# Editing a nanobody against a Pop8-like protein

The target was the ribonucleases P/MRP subunit Pop8-like domain-containing protein from Caridea.

Target sequence: MKELECRNWYMRVVMEYDQKILPCSMTASLVKFFMKSAITTLFGEISSAFPLDILKFDEESKEVIIRVPKDNYAKVRAALTLCSATMLEGAIIPIIYTVEQASSCLISLDGPQKQLA

Starting nanobody, numbered sequentially along the chain: QVQLQESGGGLVQAGGSLRLSCAASGTISSIDSMGWYRQAPGKQREWVAGILADGLTIYADFVKGRFTISRDNAKNTVFLQMNSLKPEDTAVYYCNRIGPYGLYPSGPWGKGTQVTVSS

Modelled complex:
Amino acid sequence: MKELECRNWYMRVVMEYDQKILPCSMTASLVKFFMKSAITTLFGEISSAFPLDILKFDEESKEVIIRVPKDNYAKVRAALTLCSATMLEGAIIPIIYTVEQASSCLISLDGPQKQLA
Amino acid sequence: QVQLQESGGGLVQAGGSLRLSCAASGTISSIDSMGWYRQAPGKQREWVAGILADGLTIYADFVKGRFTISRDNAKNTVFLQMNSLKPEDTAVYYCNRIGPYGLYPSGPWGKGTQVTVSS
Repeated sequence: MKELECRNWYMRVVMEYDQKILPCSMTASLVKFFMKSAITTLFGEISSAFPLDILKFDEESKEVIIRVPKDNYAKVRAALTLCSATMLEGAIIPIIYTVEQASSCLISLDGPQKQLA
Repeated sequence: QVQLQESGGGLVQAGGSLRLSCAASGTISSIDSMGWYRQAPGKQREWVAGILADGLTIYADFVKGRFTISRDNAKNTVFLQMNSLKPEDTAVYYCNRIGPYGLYPSGPWGKGTQVTVSS
């Protein structure tokens, strides 16, 4: 009796970082790496081995829409909320995430957006 | 300066329950993200559970639904309800603010409260 509901959570996240201290442009791939790093820092690699998909990244507004499994939402939200920096190539990069919205059934509004950077 | 006082520990048989309290006083100006930690003899202190300022709760994998963290904002107090206790839960339990660089603050730590679970 389990085929009736959404299996994912969708989150709109705004990032704060200084582009000048990054060794390269922020891309969707780098955003995913940073978010996975924040989760790994809090919970370890085994507990963070779940999919995290970047559905949209707007470099100008620094807004990201992500999709994660429903069961991992609390871990992701906690990691993003508590994060103040990440490690890249031996350097500490200050980065702050603000979760603006979260929804368990985003599909009812727009459906998944495939606008990766 | 923030002062943290843990209480509610004791001796309990396996399968039993305890409720720990963490009272915060001093210069803590707002409700911070708070966590429970434990340290068994000969082991490093490990994170058990957390509650963020907005009420989101998070748990270490070993908790497996047996513990519940909660907060009374009016009393500046955080609780840990521990059910289905096992001998491996025996440890001194501490509360503290959750740090933004990992779950573990550098300090200061209170004296903690001893939880002993007999088989």

All structures, and all verdicts on whether an edit raised, lowered or preserved binding, were computed rather than measured.

Step 1. For the D54Q variant, expected binding was weaker than that of the starting nanobody, which remained the working design. Asp54, in the binder's CDR2, had formed a salt bridge with the target's Arg77. Glutamine can hydrogen bond but has no charge to pair with arginine, a plausible reason why the variant could not be placed reliably on the target.

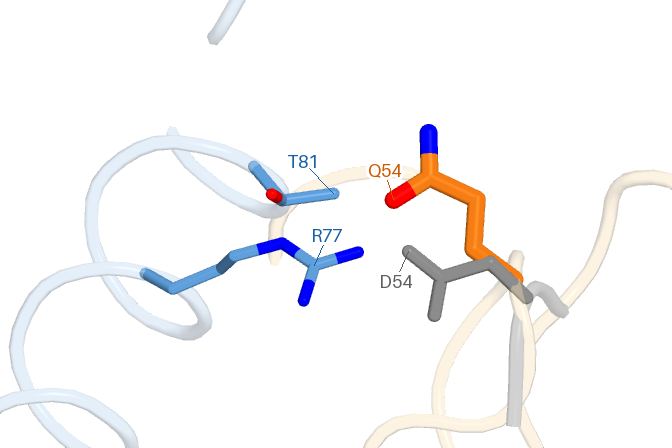
D54Q laid onto the earlier design's pose near Arg77 and Thr81, with the old side chain gray, the new one orange and target residues blue. Dashes in these pictures mark polar contacts in a single prediction; the text goes by what most predictions agree on, which may be fewer bonds.

Step 2. When L56H was introduced, the predicted verdict for binding was impairment. Leu56 in CDR2 had rested against Ala74, Arg77 and Ala78 on a target helix, whereas the histidine variant had no dependable binding position. A polar ring probably made a poor partner for alanine methyl groups and the carbon stem of arginine.

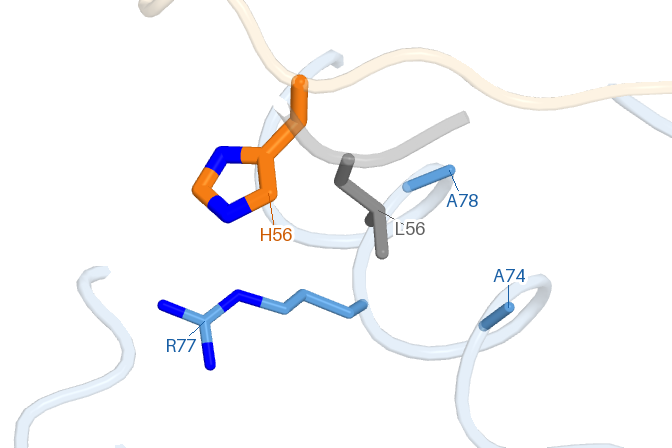
L56H with the target's Ala74, Arg77 and Ala78.

Step 3. For L52W+T57M, the computed direction of binding was downward. In CDR2, Leu52 had nestled against the target's Ala78, Thr81 and Leu82, while Thr57 only grazed Ala74. The variant's placement was uncertain. Tryptophan may have been too bulky for the leucine's spot, but the two edits were never tested apart.

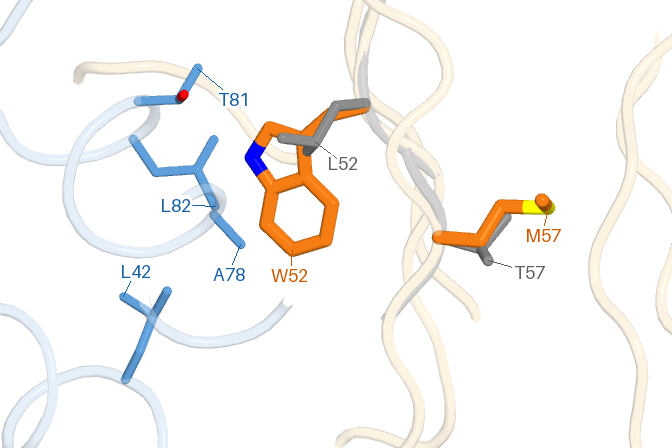
L52W+T57M laid onto the earlier design's pose, with the target's Leu42, Ala78, Thr81 and Leu82.

Step 4. Modeling suggested that S33G+I98K loosened binding relative to the working design. Both positions had faced the target's Leu82, with Ser33 in CDR1 brushing it and Ile98 in CDR3 pressing against it. No trustworthy complex emerged. Burying a lysine's charge against leucine would be costly, although the added flexibility of glycine could also have contributed.

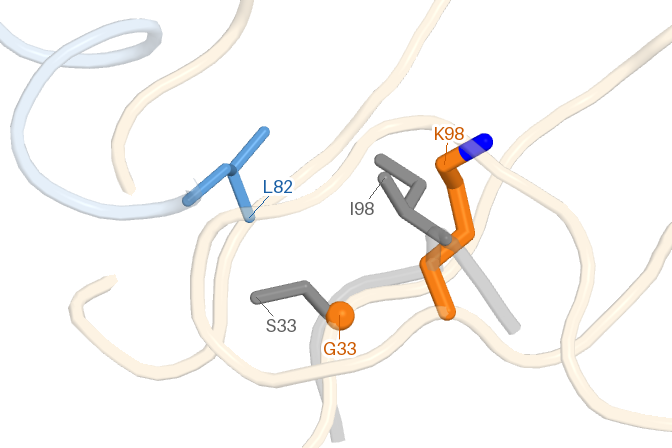
S33G+I98K laid onto the earlier design's pose, with the target's Leu82.

Step 5. Variant I98V+G102L behaved computationally as a compromised binder, and its position on the target was unresolved. Within CDR3, valine shortened the side chain that had met the target's Leu82, and leucine replaced a glycine that skimmed the target's Thr41 and Leu42. Lost packing or an altered loop shape could each have been responsible.

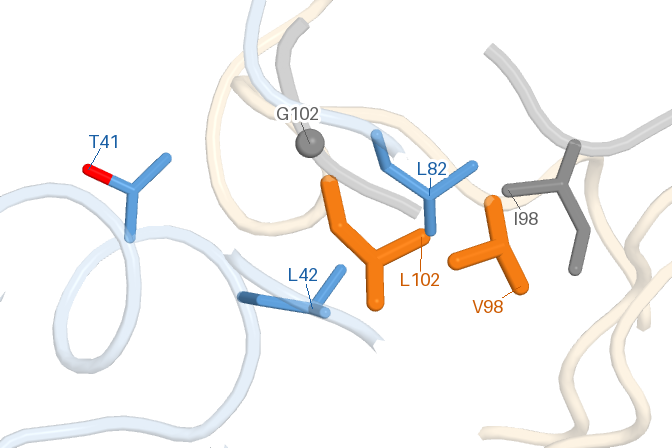
I98V+G102L with the target's Thr41, Leu42 and Leu82.

Step 6. Following D54N, the nanobody was predicted to bind less tightly and had no convincing docked arrangement. Asparagine nearly matches aspartate in size and shape, but cannot form the salt bridge to the target's Arg77. Together with step 1, this suggested that the negative charge itself mattered in the starting design.

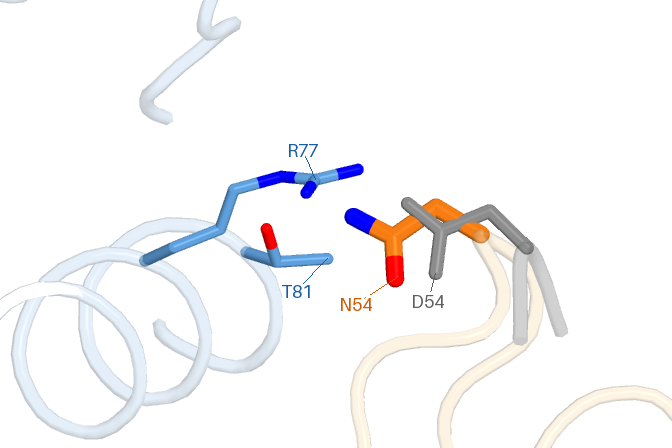
D54N laid onto the earlier design's pose, with the target's Arg77 and Thr81.

Step 7. With S33D, expected binding was weaker than the working design's. Ser33 had made only slight contact with the target's Leu82, and the variant could not be positioned with confidence. A carboxylate near that greasy side chain may have given up water without gaining a partner.

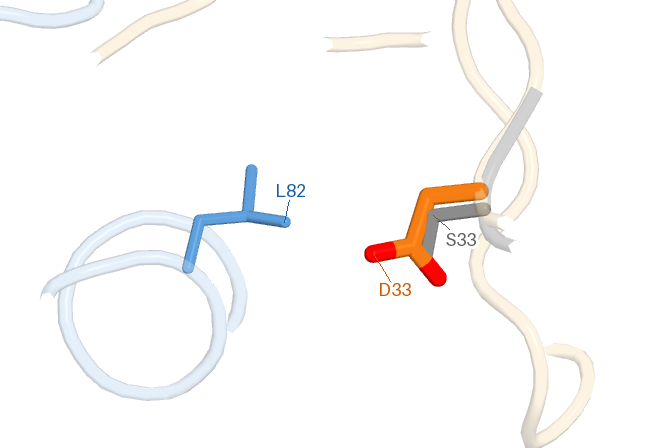
S33D with the target's Leu82.

Step 8. The computed verdict on G102M was impairment, so the starting sequence remained the working design. Gly102 had lain lightly against the target's Thr41 and Leu42, and with methionine no reliable complex was found. As with the leucine in step 5, a greasy side chain here may have disturbed how CDR3 sat, though the contacts did not establish a cause.

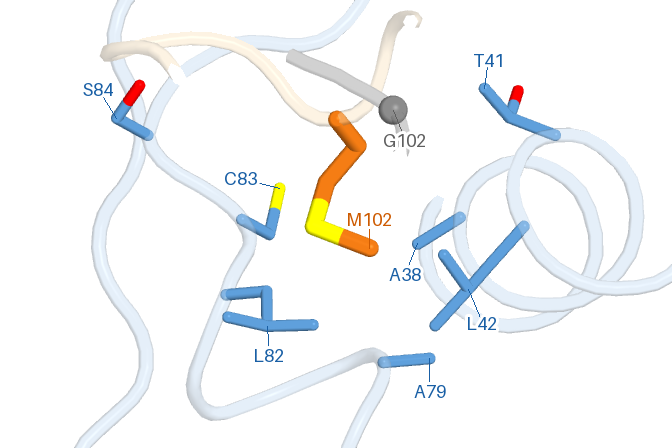
G102M with the target's Ala38, Thr41, Leu42, Ala79, Leu82, Cys83 and Ser84.

Step 9. For I58F, predicted binding moved upward, and the variant became the working design. Ile58 in CDR2 had contacted the target's Phe43, Ala74 and Ala78. Phenylalanine kept Phe43 and Ala78 and reached Leu82 in place of Ala74, while the binder's Leu52 lost its hold on Ala78. The broad, nonpolar ring probably filled this hydrophobic patch between target helices more fully.

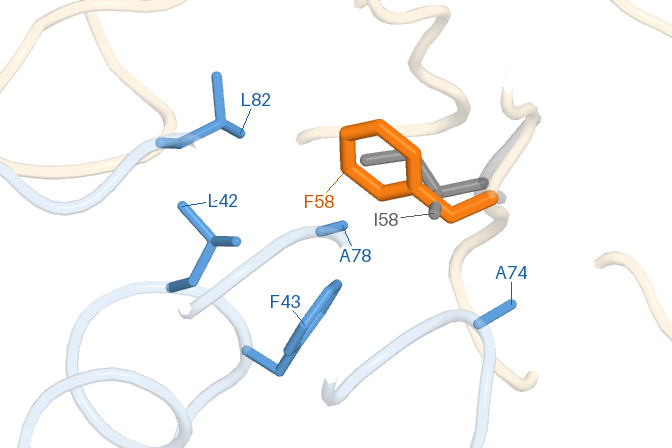
I58F with the target's Leu42, Phe43, Ala74, Ala78 and Leu82.

Step 10. The modeled complex suggested that L56F tightened binding, and the edit was carried forward. In the working design, Leu56 had leaned on the target's Arg77 and Ala78; Phe56 lay against Tyr73, Ala74 and Arg77. Elsewhere, the binder's Leu103 gained contact with the target's Phe43, and framework residue Asp61 lost a hydrogen bond to the target's Ser47. Given the histidine result in step 2, the position seemed to favor a hydrophobic ring over a polar one.

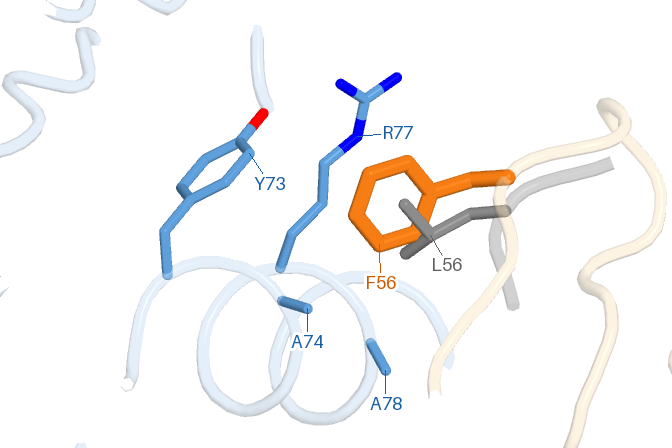
L56F with the target's Tyr73, Ala74, Arg77 and Ala78.

Step 11. Variant D54Q+P100W behaved as a severely compromised binder in the predictions, with no credible placement. By then Asp54 only brushed the target's Arg77, and Pro100 in CDR3 lightly met the target's Thr41, Leu82 and Ser84. Exchanging a rigid proline for a large tryptophan may have reshaped the loop, but D54Q had already been unfavorable alone, so the loss could not be pinned on either edit.

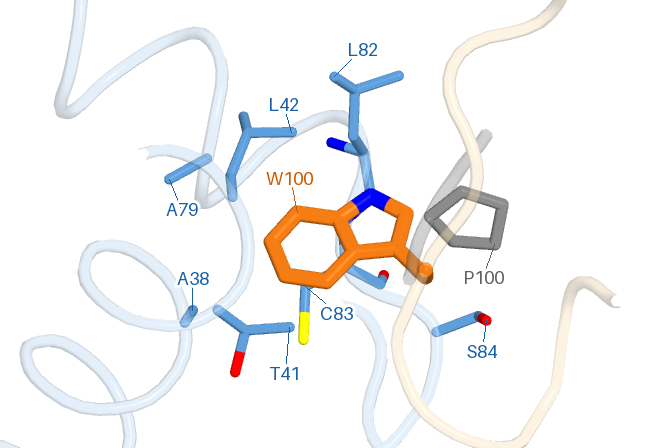
P100W with the target's Ala38, Thr41, Leu42, Ala79, Leu82, Cys83 and Ser84.

Step 12. Following Y101N, the nanobody was predicted to bind about as tightly as the working design, and the edit was not kept. Tyr101 in CDR3 had made glancing contact with the target's Thr41, Ser84 and Ala85, while asparagine merely grazed Thr41. The aromatic ring had apparently been contributing little.

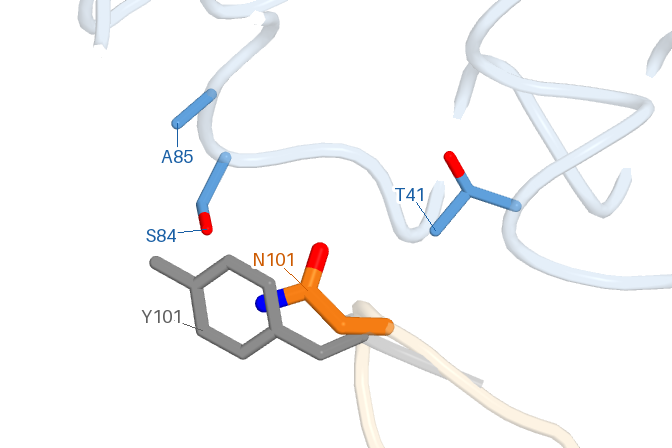
Y101N with the target's Thr41, Ser84 and Ala85.

Step 13. For I98F+G99A, expected binding was weaker than the working design's. Ile98 had by then been only loosely against the target's Leu42 and Leu82, and Phe98 settled firmly on Leu82. Ala99 lost the glycine's faint contact with Leu42. The binder's Tyr101 gained packing against the target's Ala85, but Phe58 lost the contact it had regained with Ala74. The gains in CDR3 may have come at the expense of CDR2's fit, and neither edit was isolated.

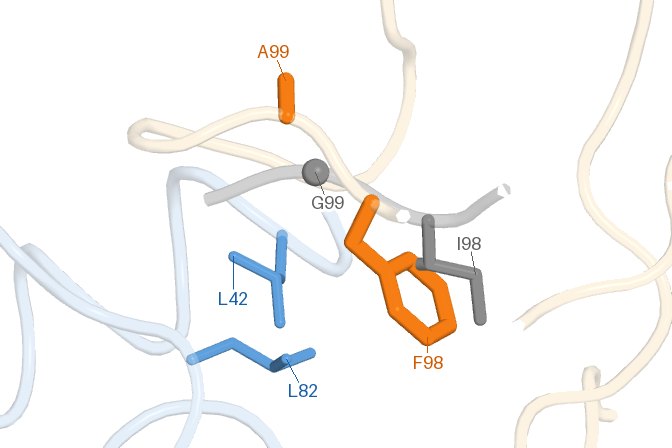
I98F+G99A with the target's Leu42 and Leu82.

Step 14. When G99E was introduced, the predicted verdict was essentially no change, and the working design stayed as it was. Glutamate, like the glycine before it, only skimmed the target's Leu42. Its charge probably remained in solvent, where it neither helped nor hindered.

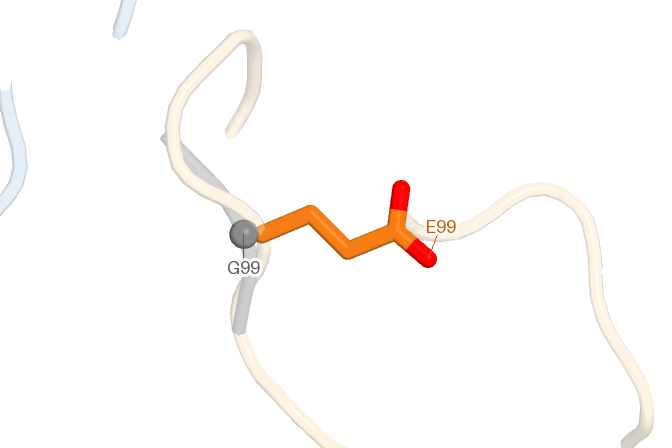
G99E, with no target residue close enough to be drawn.

Step 15. For F58Y, computed binding went sharply downward. Phe58 had been seated against the target's Phe43, Ala74 and Ala78, whereas the tyrosine variant found no dependable seat. The only addition was a hydroxyl group, which probably lacked either room or a hydrogen-bond partner in a patch that had accepted nonpolar isoleucine and phenylalanine.

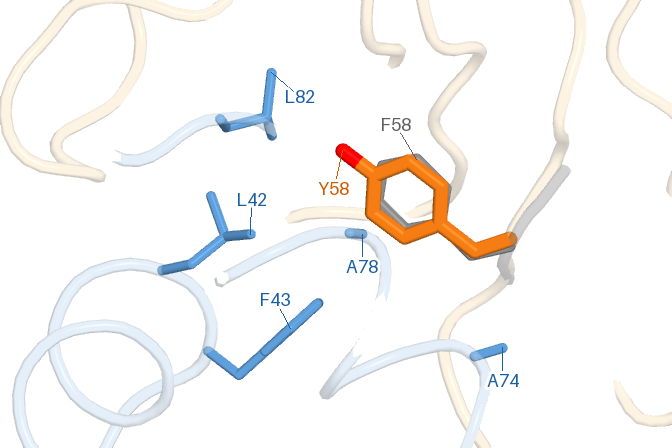
F58Y with the target's Leu42, Phe43, Ala74, Ala78 and Leu82.

Step 16. Modeling suggested that L103Y greatly loosened binding. Leu103 in CDR3 had fitted against the target's Leu42 and Phe43, and with tyrosine the arrangement of the complex became uncertain. A longer, flatter side chain with a polar tip was likely a poor match for this greasy surface, though size and polarity could not be separated.

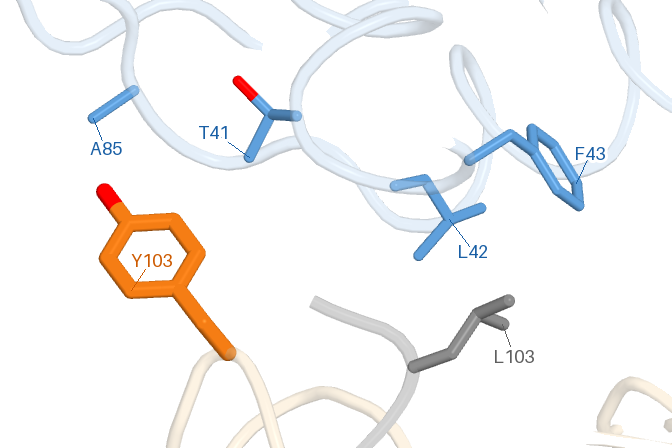
L103Y laid onto the earlier design's pose, with the target's Thr41, Leu42, Phe43 and Ala85.

Step 17. Variant Y101N+G102H behaved computationally as an improved binder and became the working design. Where Tyr101 had only brushed the surface, Asn101 made a backbone-to-backbone hydrogen bond with the target's Leu82 and rested against Cys83. It also hydrogen bonded to the backbone of Ser84 and Ala85, and to the Ser84 side chain. His102 just touched Leu42, without the glycine's light contact with Thr41. Because Y101N alone had been neutral, histidine may have shifted the loop so that asparagine could reach these partners. G102H was never tested alone.

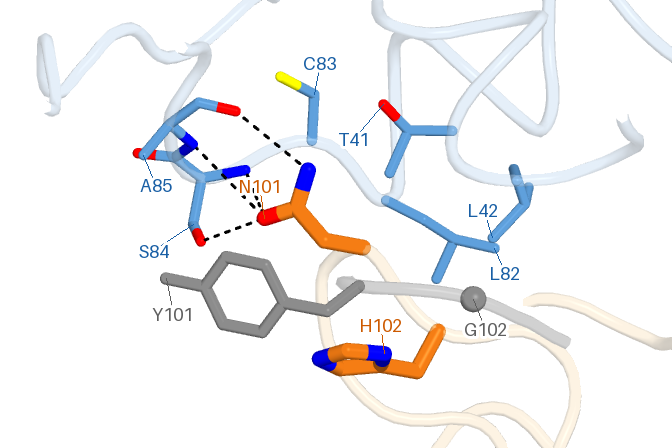
Y101N+G102H with the target's Thr41, Leu42, Leu82, Cys83, Ser84 and Ala85.

Step 18. Following S33H, the nanobody was predicted to bind about as tightly as the working design, and the edit was not kept. Histidine lay more fully against the target's Leu82 than serine had, but the binder's Asn101 lost its hydrogen bond to the backbone of the target's Ala85. The gain and loss may have canceled.

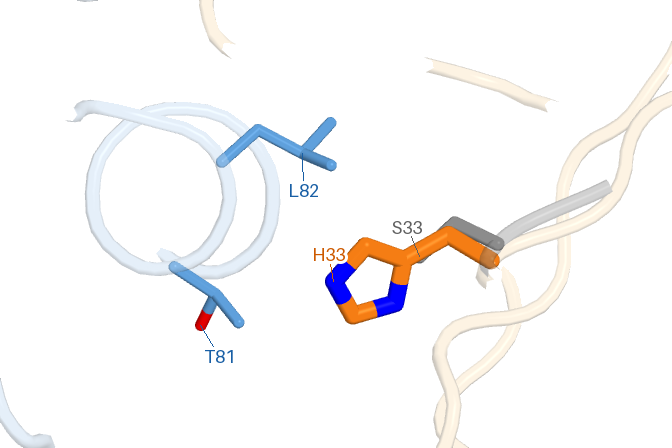
S33H with the target's Thr81 and Leu82.

The best design overall came from step 17 and carried L56F+I58F+Y101N+G102H. It was predicted to bind far better than the starting nanobody, with a confidently modeled interface.

Final sequence: QVQLQESGGGLVQAGGSLRLSCAASGTISSIDSMGWYRQAPGKQREWVAGILADGFTFYADFVKGRFTISRDNAKNTVFLQMNSLKPEDTAVYYCNRIGPNHLYPSGPWGKGTQVTVSS

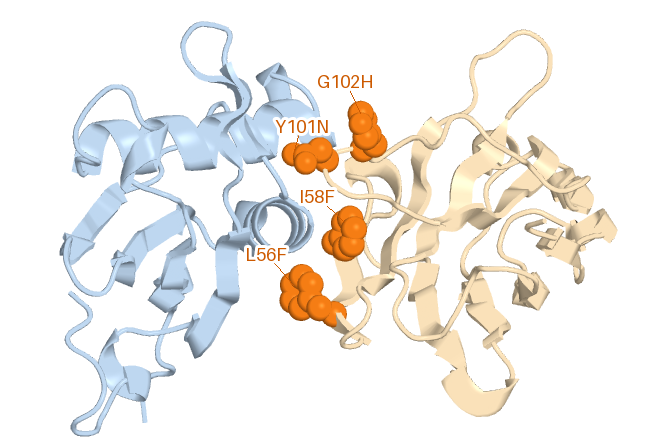
The whole final complex, with the target pale blue, the binder pale orange and the side chains that differ from the start as orange spheres.

For this target, the predictions favored nonpolar side chains over its helical surface. The binder's Phe58 covered the target's Phe43, Ala74 and Ala78, while Phe56 met Tyr73, Ala74 and Arg77. Around them, the binder's Trp47 lay against the target's Phe43, Leu103 against Leu42 and Phe43, Leu52 against Thr81 and Leu82, and Ile98 against Leu82.

Polar groups were favored where they had partners. The binder's Asn101, when accompanied by His102, hydrogen bonded along the target's Leu82 to Ala85 stretch, where a helix gives way to a loop and strand. The binder's Asp61 kept a salt bridge to the target's Lys75. Keeping Asp54 was also favored, although its salt bridge to Arg77 was no longer a feature of the final interface.

The predictions argued most strongly against tyrosine at binder positions 58 and 103, and against D54Q+P100W. They also disfavored histidine at 56, aspartate at 33, methionine at 102 and neutral amides at 54. Replacements for Leu52 and Ile98 fared poorly too, but were only tried alongside other edits.